# Editing a nanobody against an N-acetyltransferase domain

The target is an N-acetyltransferase domain-containing protein. The site combines helices bearing aromatic and polar side chains, strands carrying both charges and a tryptophan, and several acidic loop residues. The binder is a 126-residue nanobody.

Target sequence: MNIRQVDEAIRLIPYYRNDAVSLAWYQDIEICRQVDNQEEPYDLDQLHRMYDYLCAHGQCYYIEYQGSLVGDVSLCEDGEVAIVIGKNYQNQGIGRRCIQAMIQLATEQALPAVKARIYRFNHRSRHLFESLGFIKIAEEWYQLDLPS

Starting nanobody: EVQLVESGGGVVQPGGSLRLSCAASGFPFSSYAMHWVRQAPGKGPEWVSSIDAIGGYPLYADSVKGRFTISRDNSKNTLYLQMNSLRPEDTALYYCARTDRRPWYFGPGGGNFDYSSQGTLVTVSS

All structures and binding effects described here come from computation, not from experiments. Residues are numbered sequentially along each chain, without an antibody numbering scheme. Each round edits the best design so far, called the parent.

## The helical face and its surroundings

Are D to T at position 52 and W to L at position 104, taken together, positive, negative or null for affinity? Strongly negative, by prediction. In the parent, binder D52 rests against target Y53, while binder W104 lies against target Y42, R49, M50, Y53 and L54 and hydrogen bonds to Y42. The variant cannot be placed reliably on the target. Leucine lacks tryptophan's broad ring and hydrogen bond donor, a plausible cause, though the edits are not tested apart.

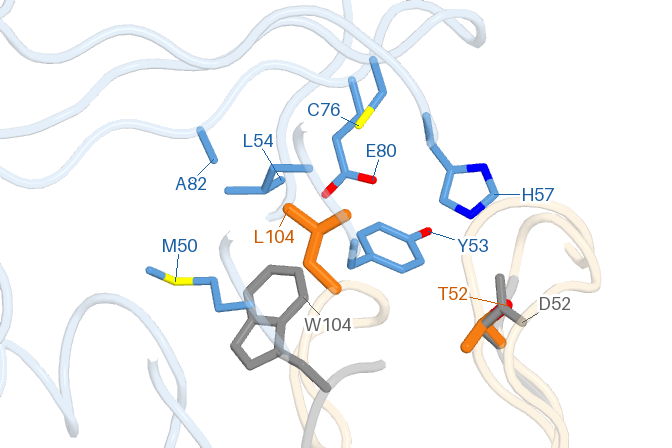
W to L at 104 and D to T at 52, overlaid on the parent's pose, with old side chains gray, new ones orange and target residues, including M50, Y53 and L54, blue. Only one of the repeated predictions is pictured each time, with dashes for its possible hydrogen bonds; a bond that most other predictions lack is treated as absent in the text.

Does G to L at position 55, with D to S at position 100, strengthen or weaken the complex? Neither, in the model, so the parent stays. Binder L55 reaches target H57, which glycine did not. Serine at 100 gives up a hydrogen bond to target N37 but also removes a negative charge near target E140. The gains and losses may cancel.

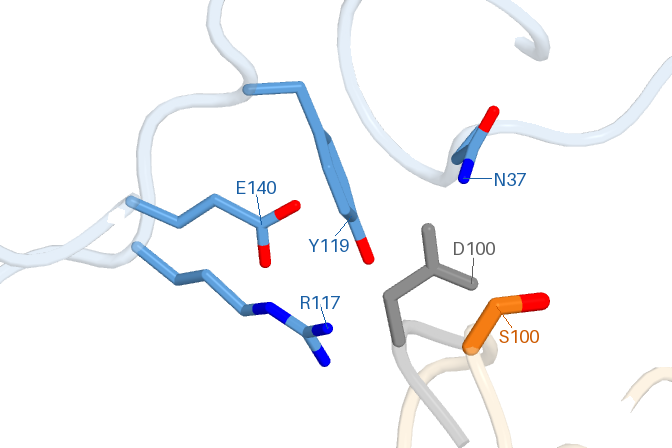
D to S at 100, with target N37, R117, Y119 and E140.

## The strand face

Does P to L at position 28 make a better or a worse binder? A better one, as predicted, and the edit is carried forward. Proline touches only target W141, whereas leucine also reaches target I137 and A138. The longer, branched side chain probably covers more of this nonpolar patch.

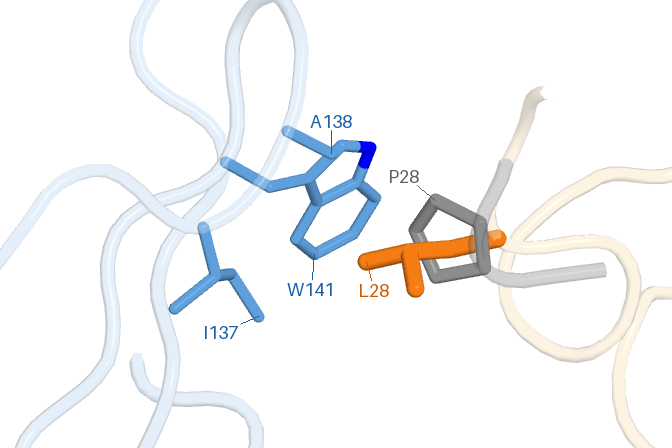
P to L at 28, with target I137, A138 and W141.

Do S to V at position 31 and D to K at position 52 tighten or loosen the grip? They loosen the modelled grip and are dropped. Binder K52 gains salt bridges to target D78 and E80, but valine loses serine's hydrogen bond to target K115 and its contact with target W141. Binder L28 also leaves that tryptophan, and binder Y32 stops hydrogen bonding to it. The new charge pairs apparently cannot make up for this.

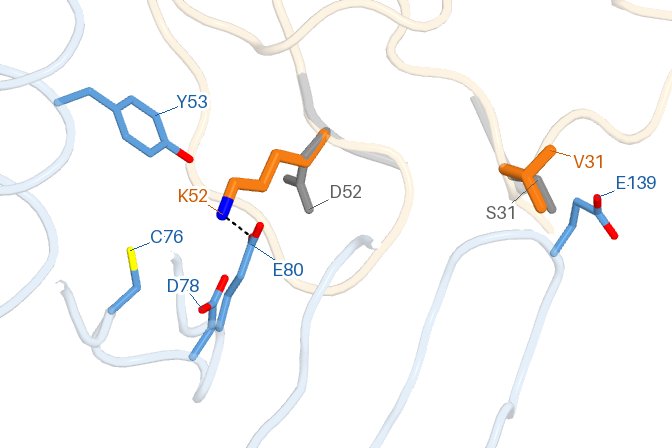
D to K at 52 and S to V at 31, with target Y53, D78, E80 and E139, the parent overlaid on the new pose.

## Around the acidic residues

How do I to Q at position 54 and R to V at position 102 rate for affinity? The prediction is strongly negative. Binder Q54 keeps the contact with target H57 and adds a hydrogen bond to target D78. Valine at 102 still touches target D36, but forfeits arginine's salt bridges to target D36 and E80 and its hydrogen bonds to the target backbone at V35 and R117. That lost network is the likelier cause, though this pair cannot prove it.

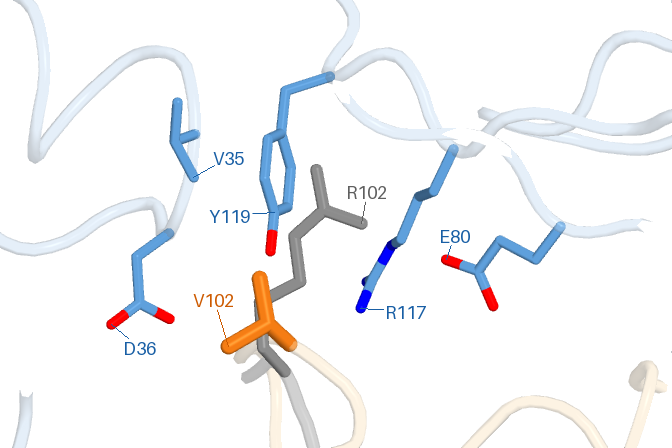
R to V at 102, with target V35, D36, E80 and R117.

Is the complex stronger or weaker with D to A at position 100 and F to I at position 106? Weaker, as computed. Alanine cannot make aspartate's side-chain hydrogen bond to target N37, and neighbouring binder R101 loses its bond to that residue's backbone. Binder I106 gains a backbone hydrogen bond to target R49, which phenylalanine only grazed. Either edit could be responsible, and neither is kept.

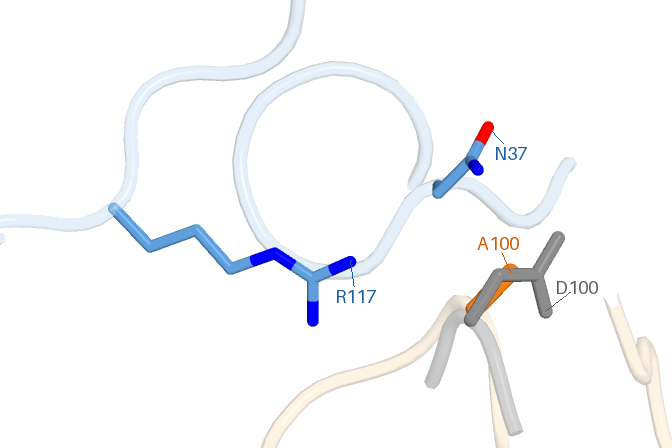
D to A at 100, with target N37 and R117.

Would S to Y at position 31 and R to D at position 102 give a better or a worse binder? A worse one, the model says. Binder Y31 spreads over target K115, I137 and W141, trading serine's hydrogen bond to K115 for one to target Q143. At 102, aspartate puts a negative charge beside target D36 and E80, where arginine made salt bridges. Repulsion plausibly outweighs anything the tyrosine adds.

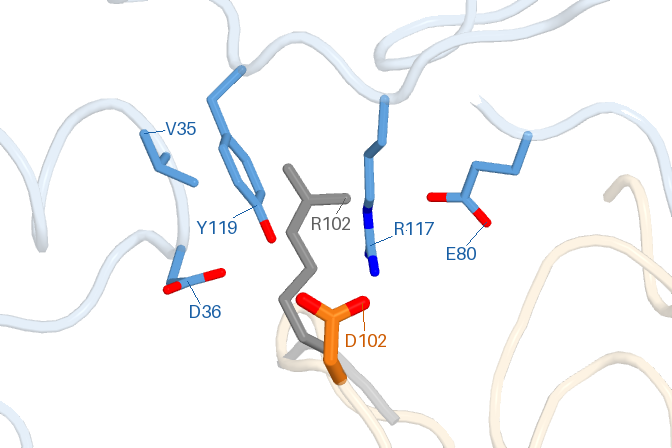
R to D at 102, with target V35, D36, E80 and R117.

## The target's aromatic side chains

Does Y to L at position 32 weaken or strengthen the nanobody's hold? It is predicted to weaken it. Binder Y32 lies against target R117 and W141 and hydrogen bonds to the latter, while leucine only brushes R117. This lone edit suggests that hydrophobicity is not enough here, and that tyrosine's reach, flat ring or hydroxyl matters.

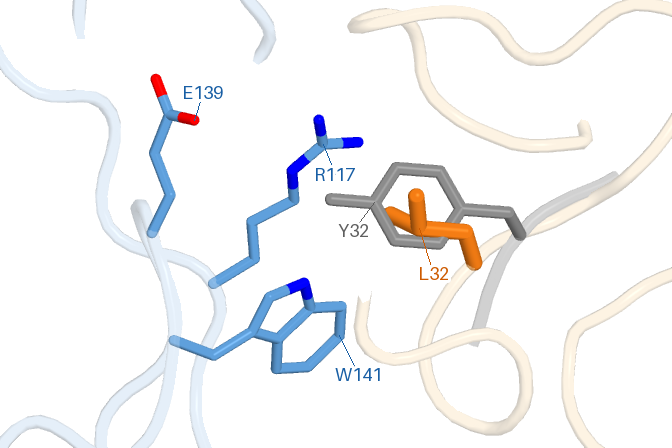
Y to L at 32, with target R117, E139 and W141.

Is I to G at position 54, with G to L at position 111, a gain, a loss or neutral for affinity? A predicted loss. Binder I54 sits against target H57, and glycine leaves only faint contact with target Y53 and H57. Binder position 111 makes no lasting contact before or after. Lost packing at 54 is the visible explanation, although replacing glycine at 111 could also alter the shape of its loop.

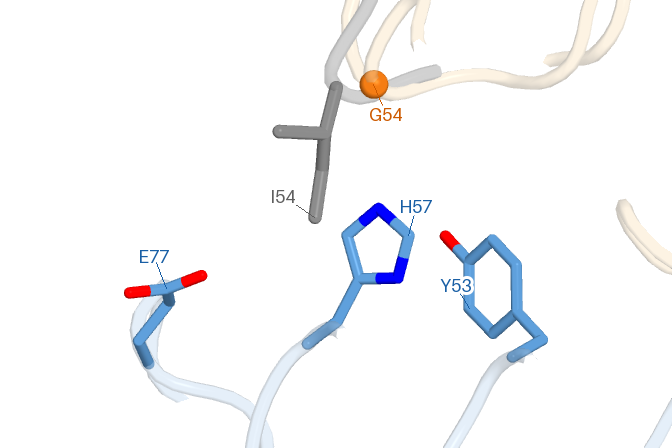
I to G at 54, with target Y53, H57 and E77.

Do W to P at position 104 and Y to R at position 105 strengthen or weaken the complex? They weaken the modelled complex. Of tryptophan's contacts with target Y42, R49, M50, Y53 and L54, proline retains only L54. Arginine at 105 finds no steady partner, where tyrosine lay against target Q38 and Q46. The loop seems to lose much of its purchase on the helical face.

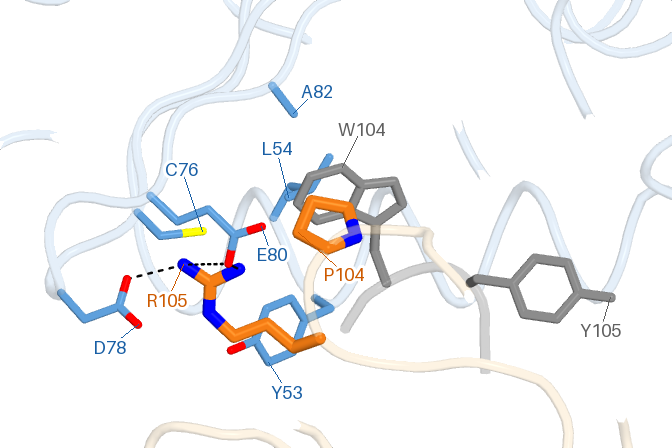
W to P at 104 and Y to R at 105, with target Y53, L54, D78 and E80, the parent overlaid on the new pose.

Is the binder better or worse with S to M at position 31? Worse, by prediction. Methionine touches target K115 and W141 but loses serine's hydrogen bond to K115. As in the valine variant, binder L28 comes off target W141 and binder Y32 loses its hydrogen bond there. The tyrosine variant also lost that L28 contact, so larger residues at 31 may crowd their neighbours.

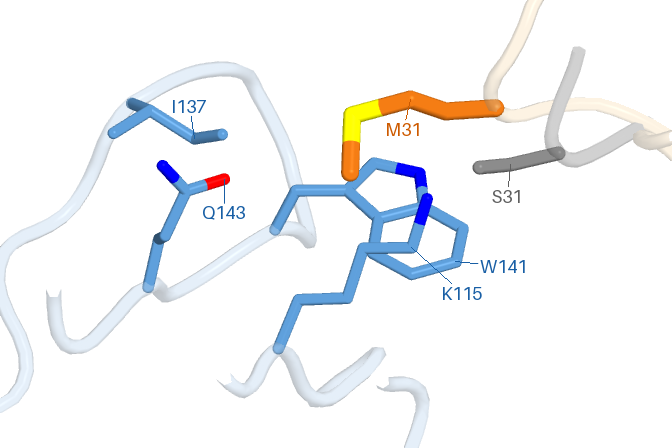
S to M at 31, with target K115, I137, W141 and Q143.

What do Y to F at position 32 and I to V at position 54 do to the grip? They are expected to loosen it, so the parent still carries only the edit at 28. Binder V54 keeps the contact with target H57. Binder F32 stays against target R117 but loses both the hydrogen bond and the packing with target W141. This points to tyrosine's hydroxyl, without ruling out a cost from valine.

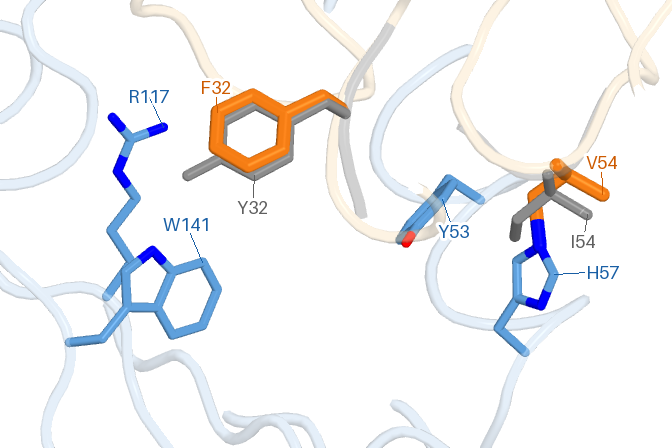
I to V at 54 and Y to F at 32, with target Y53, H57, R117 and W141, the parent overlaid on the new pose.

## Near target E77, H57 and N37

Are G to R at position 56 and R to K at position 101 positive, negative or null for affinity? Positive, as computed, and both enter the parent. Glycine had no steady contact, whereas binder R56 forms a salt bridge with target E77 in an acidic loop. Lysine at 101 preserves arginine's hydrogen bond to the backbone of target N37. The new charge pair is the more obvious explanation, but it is not tested alone.

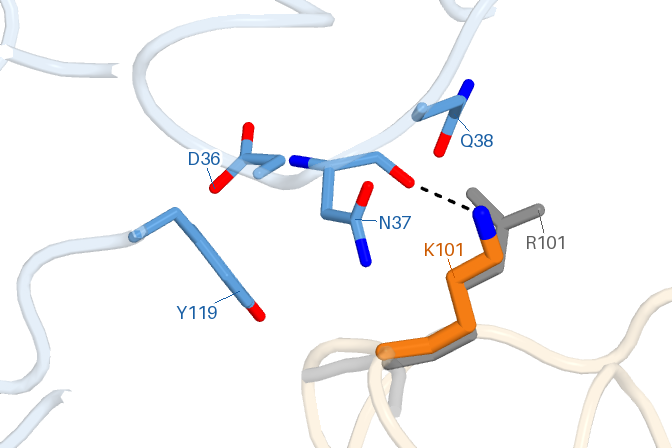
R to K at 101, with target D36, N37, Q38 and Y119.

Does D to Y at position 52, with K to L at position 101, strengthen or weaken the complex? It strengthens the predicted complex, and this variant becomes the parent. Binder D52 touched only target H57, while tyrosine spans target Y53 and H57, a ring among rings. Binder L101 merely skims target Q38 and R117. The hydrogen bonds from binder positions 100 and 101 to target N37 disappear, as binder D100 and R102 gain contacts with target R117. Aromatic packing, a resettled loop or both may be at work.

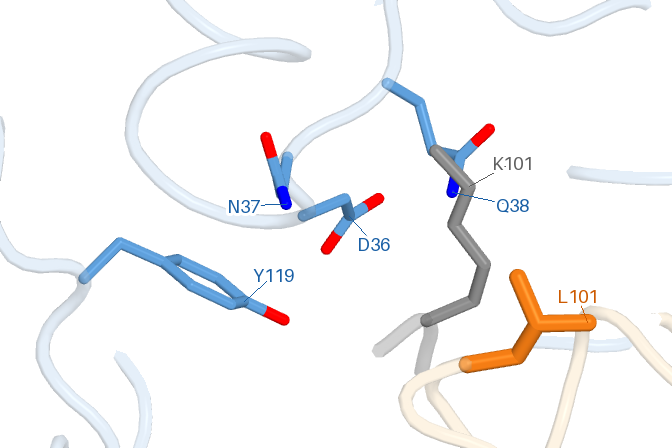
K to L at 101, with target D36, N37, Q38 and Y119.

## Around target Q38 and R117

Does Y to L at position 105 make a better or a worse binder? A worse one, in the model. In this parent, binder Y105 nestles among target D36, Q38, Y42 and Q46 and hydrogen bonds to D36. Leucine keeps only Q38 and Y42, and binder W104 loses its backbone hydrogen bond to target Q46. This largely polar surface seems to suit a ring with a polar tip.

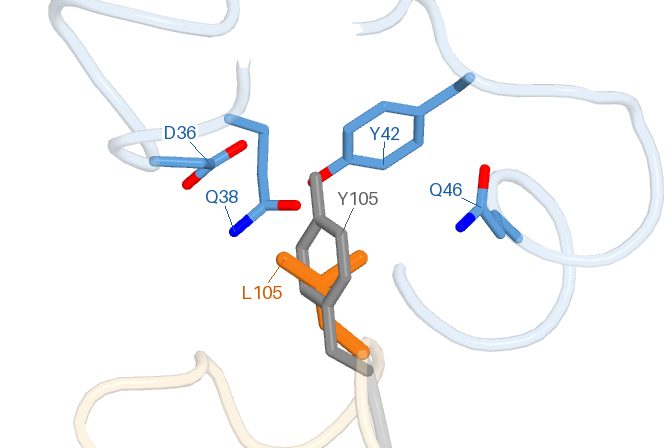
Y to L at 105, with target D36, Q38, Y42 and Q46.

On this newer parent, does Y to L at position 32 tighten or loosen the grip? It again loosens the predicted grip. Leucine loses tyrosine's contacts with target W141 and scarcely reaches target R117, with which binder D100 and R102 also lose contacts. The gains elsewhere do not appear to make this tyrosine dispensable.

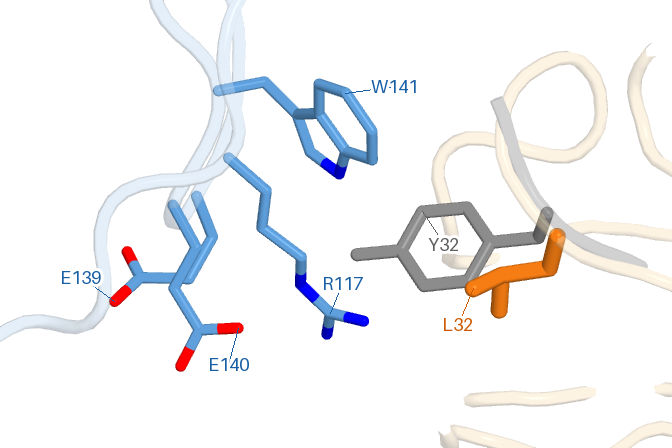
Y to L at 32, with target R117, E139, E140 and W141.

How does Y to Q at position 105 rate for affinity? Negative, by prediction, so the parent stays. Glutamine hydrogen bonds to target Q38 and the backbone of target D36, but lacks tyrosine's packing against those residues and target Y42 and Q46. As with leucine, binder W104 loses its backbone bond to Q46. Tyrosine probably does better than either because it supplies both a broad surface and a hydrogen bond.

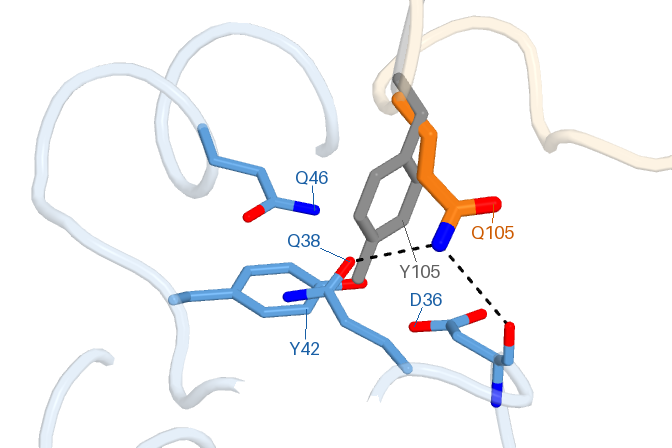
Y to Q at 105, with target D36, Q38, Y42 and Q46.

## What this target wants

The best design carries P to L at position 28, D to Y at position 52, G to R at position 56 and R to L at position 101, reached by way of lysine. It is predicted to bind far better than the start, and its interface is modelled with confidence.

Final nanobody: EVQLVESGGGVVQPGGSLRLSCAASGFLFSSYAMHWVRQAPGKGPEWVSSIYAIGRYPLYADSVKGRFTISRDNSKNTLYLQMNSLRPEDTALYYCARTDLRPWYFGPGGGNFDYSSQGTLVTVSS

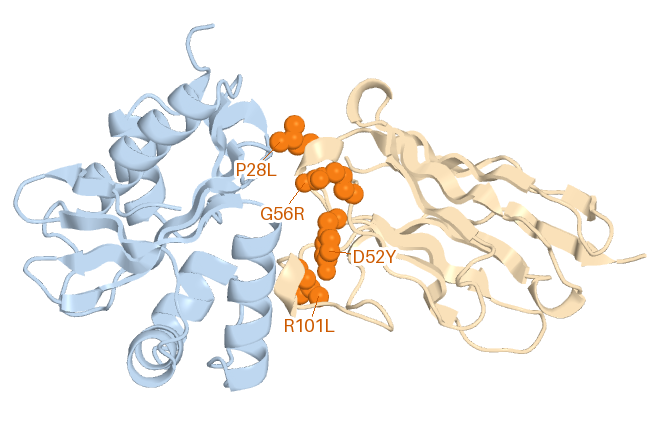
The whole final complex, with the target pale blue, the binder pale orange and side chains that differ from the start as orange spheres.

The predictions favor a positive side chain at binder position 102, where arginine bridges target D36 and E80, and large aromatics nearby: binder W104 against target R49, M50 and Y53, and binder Y105 among target D36, Q38, Y42 and Q46. The evidence for 102 and 104 comes from contacts and paired edits, while 105 is tested alone.

Around target W141, single edits support a hydrophobic leucine at binder position 28, a small hydrogen-bonding serine at 31 and a tyrosine at 32. Paired edits more tentatively favor an aromatic at 52 and isoleucine at 54 against target H57, plus a positive charge at 56 facing target E77. Binder position 101 need not be charged.

The predictions argue against bulk at binder position 31, removing or reversing the charge at 102, and giving up the rings at 32, 104 or 105. Even a new salt bridge or hydrogen bond can be a poor trade when established contacts are lost along the way.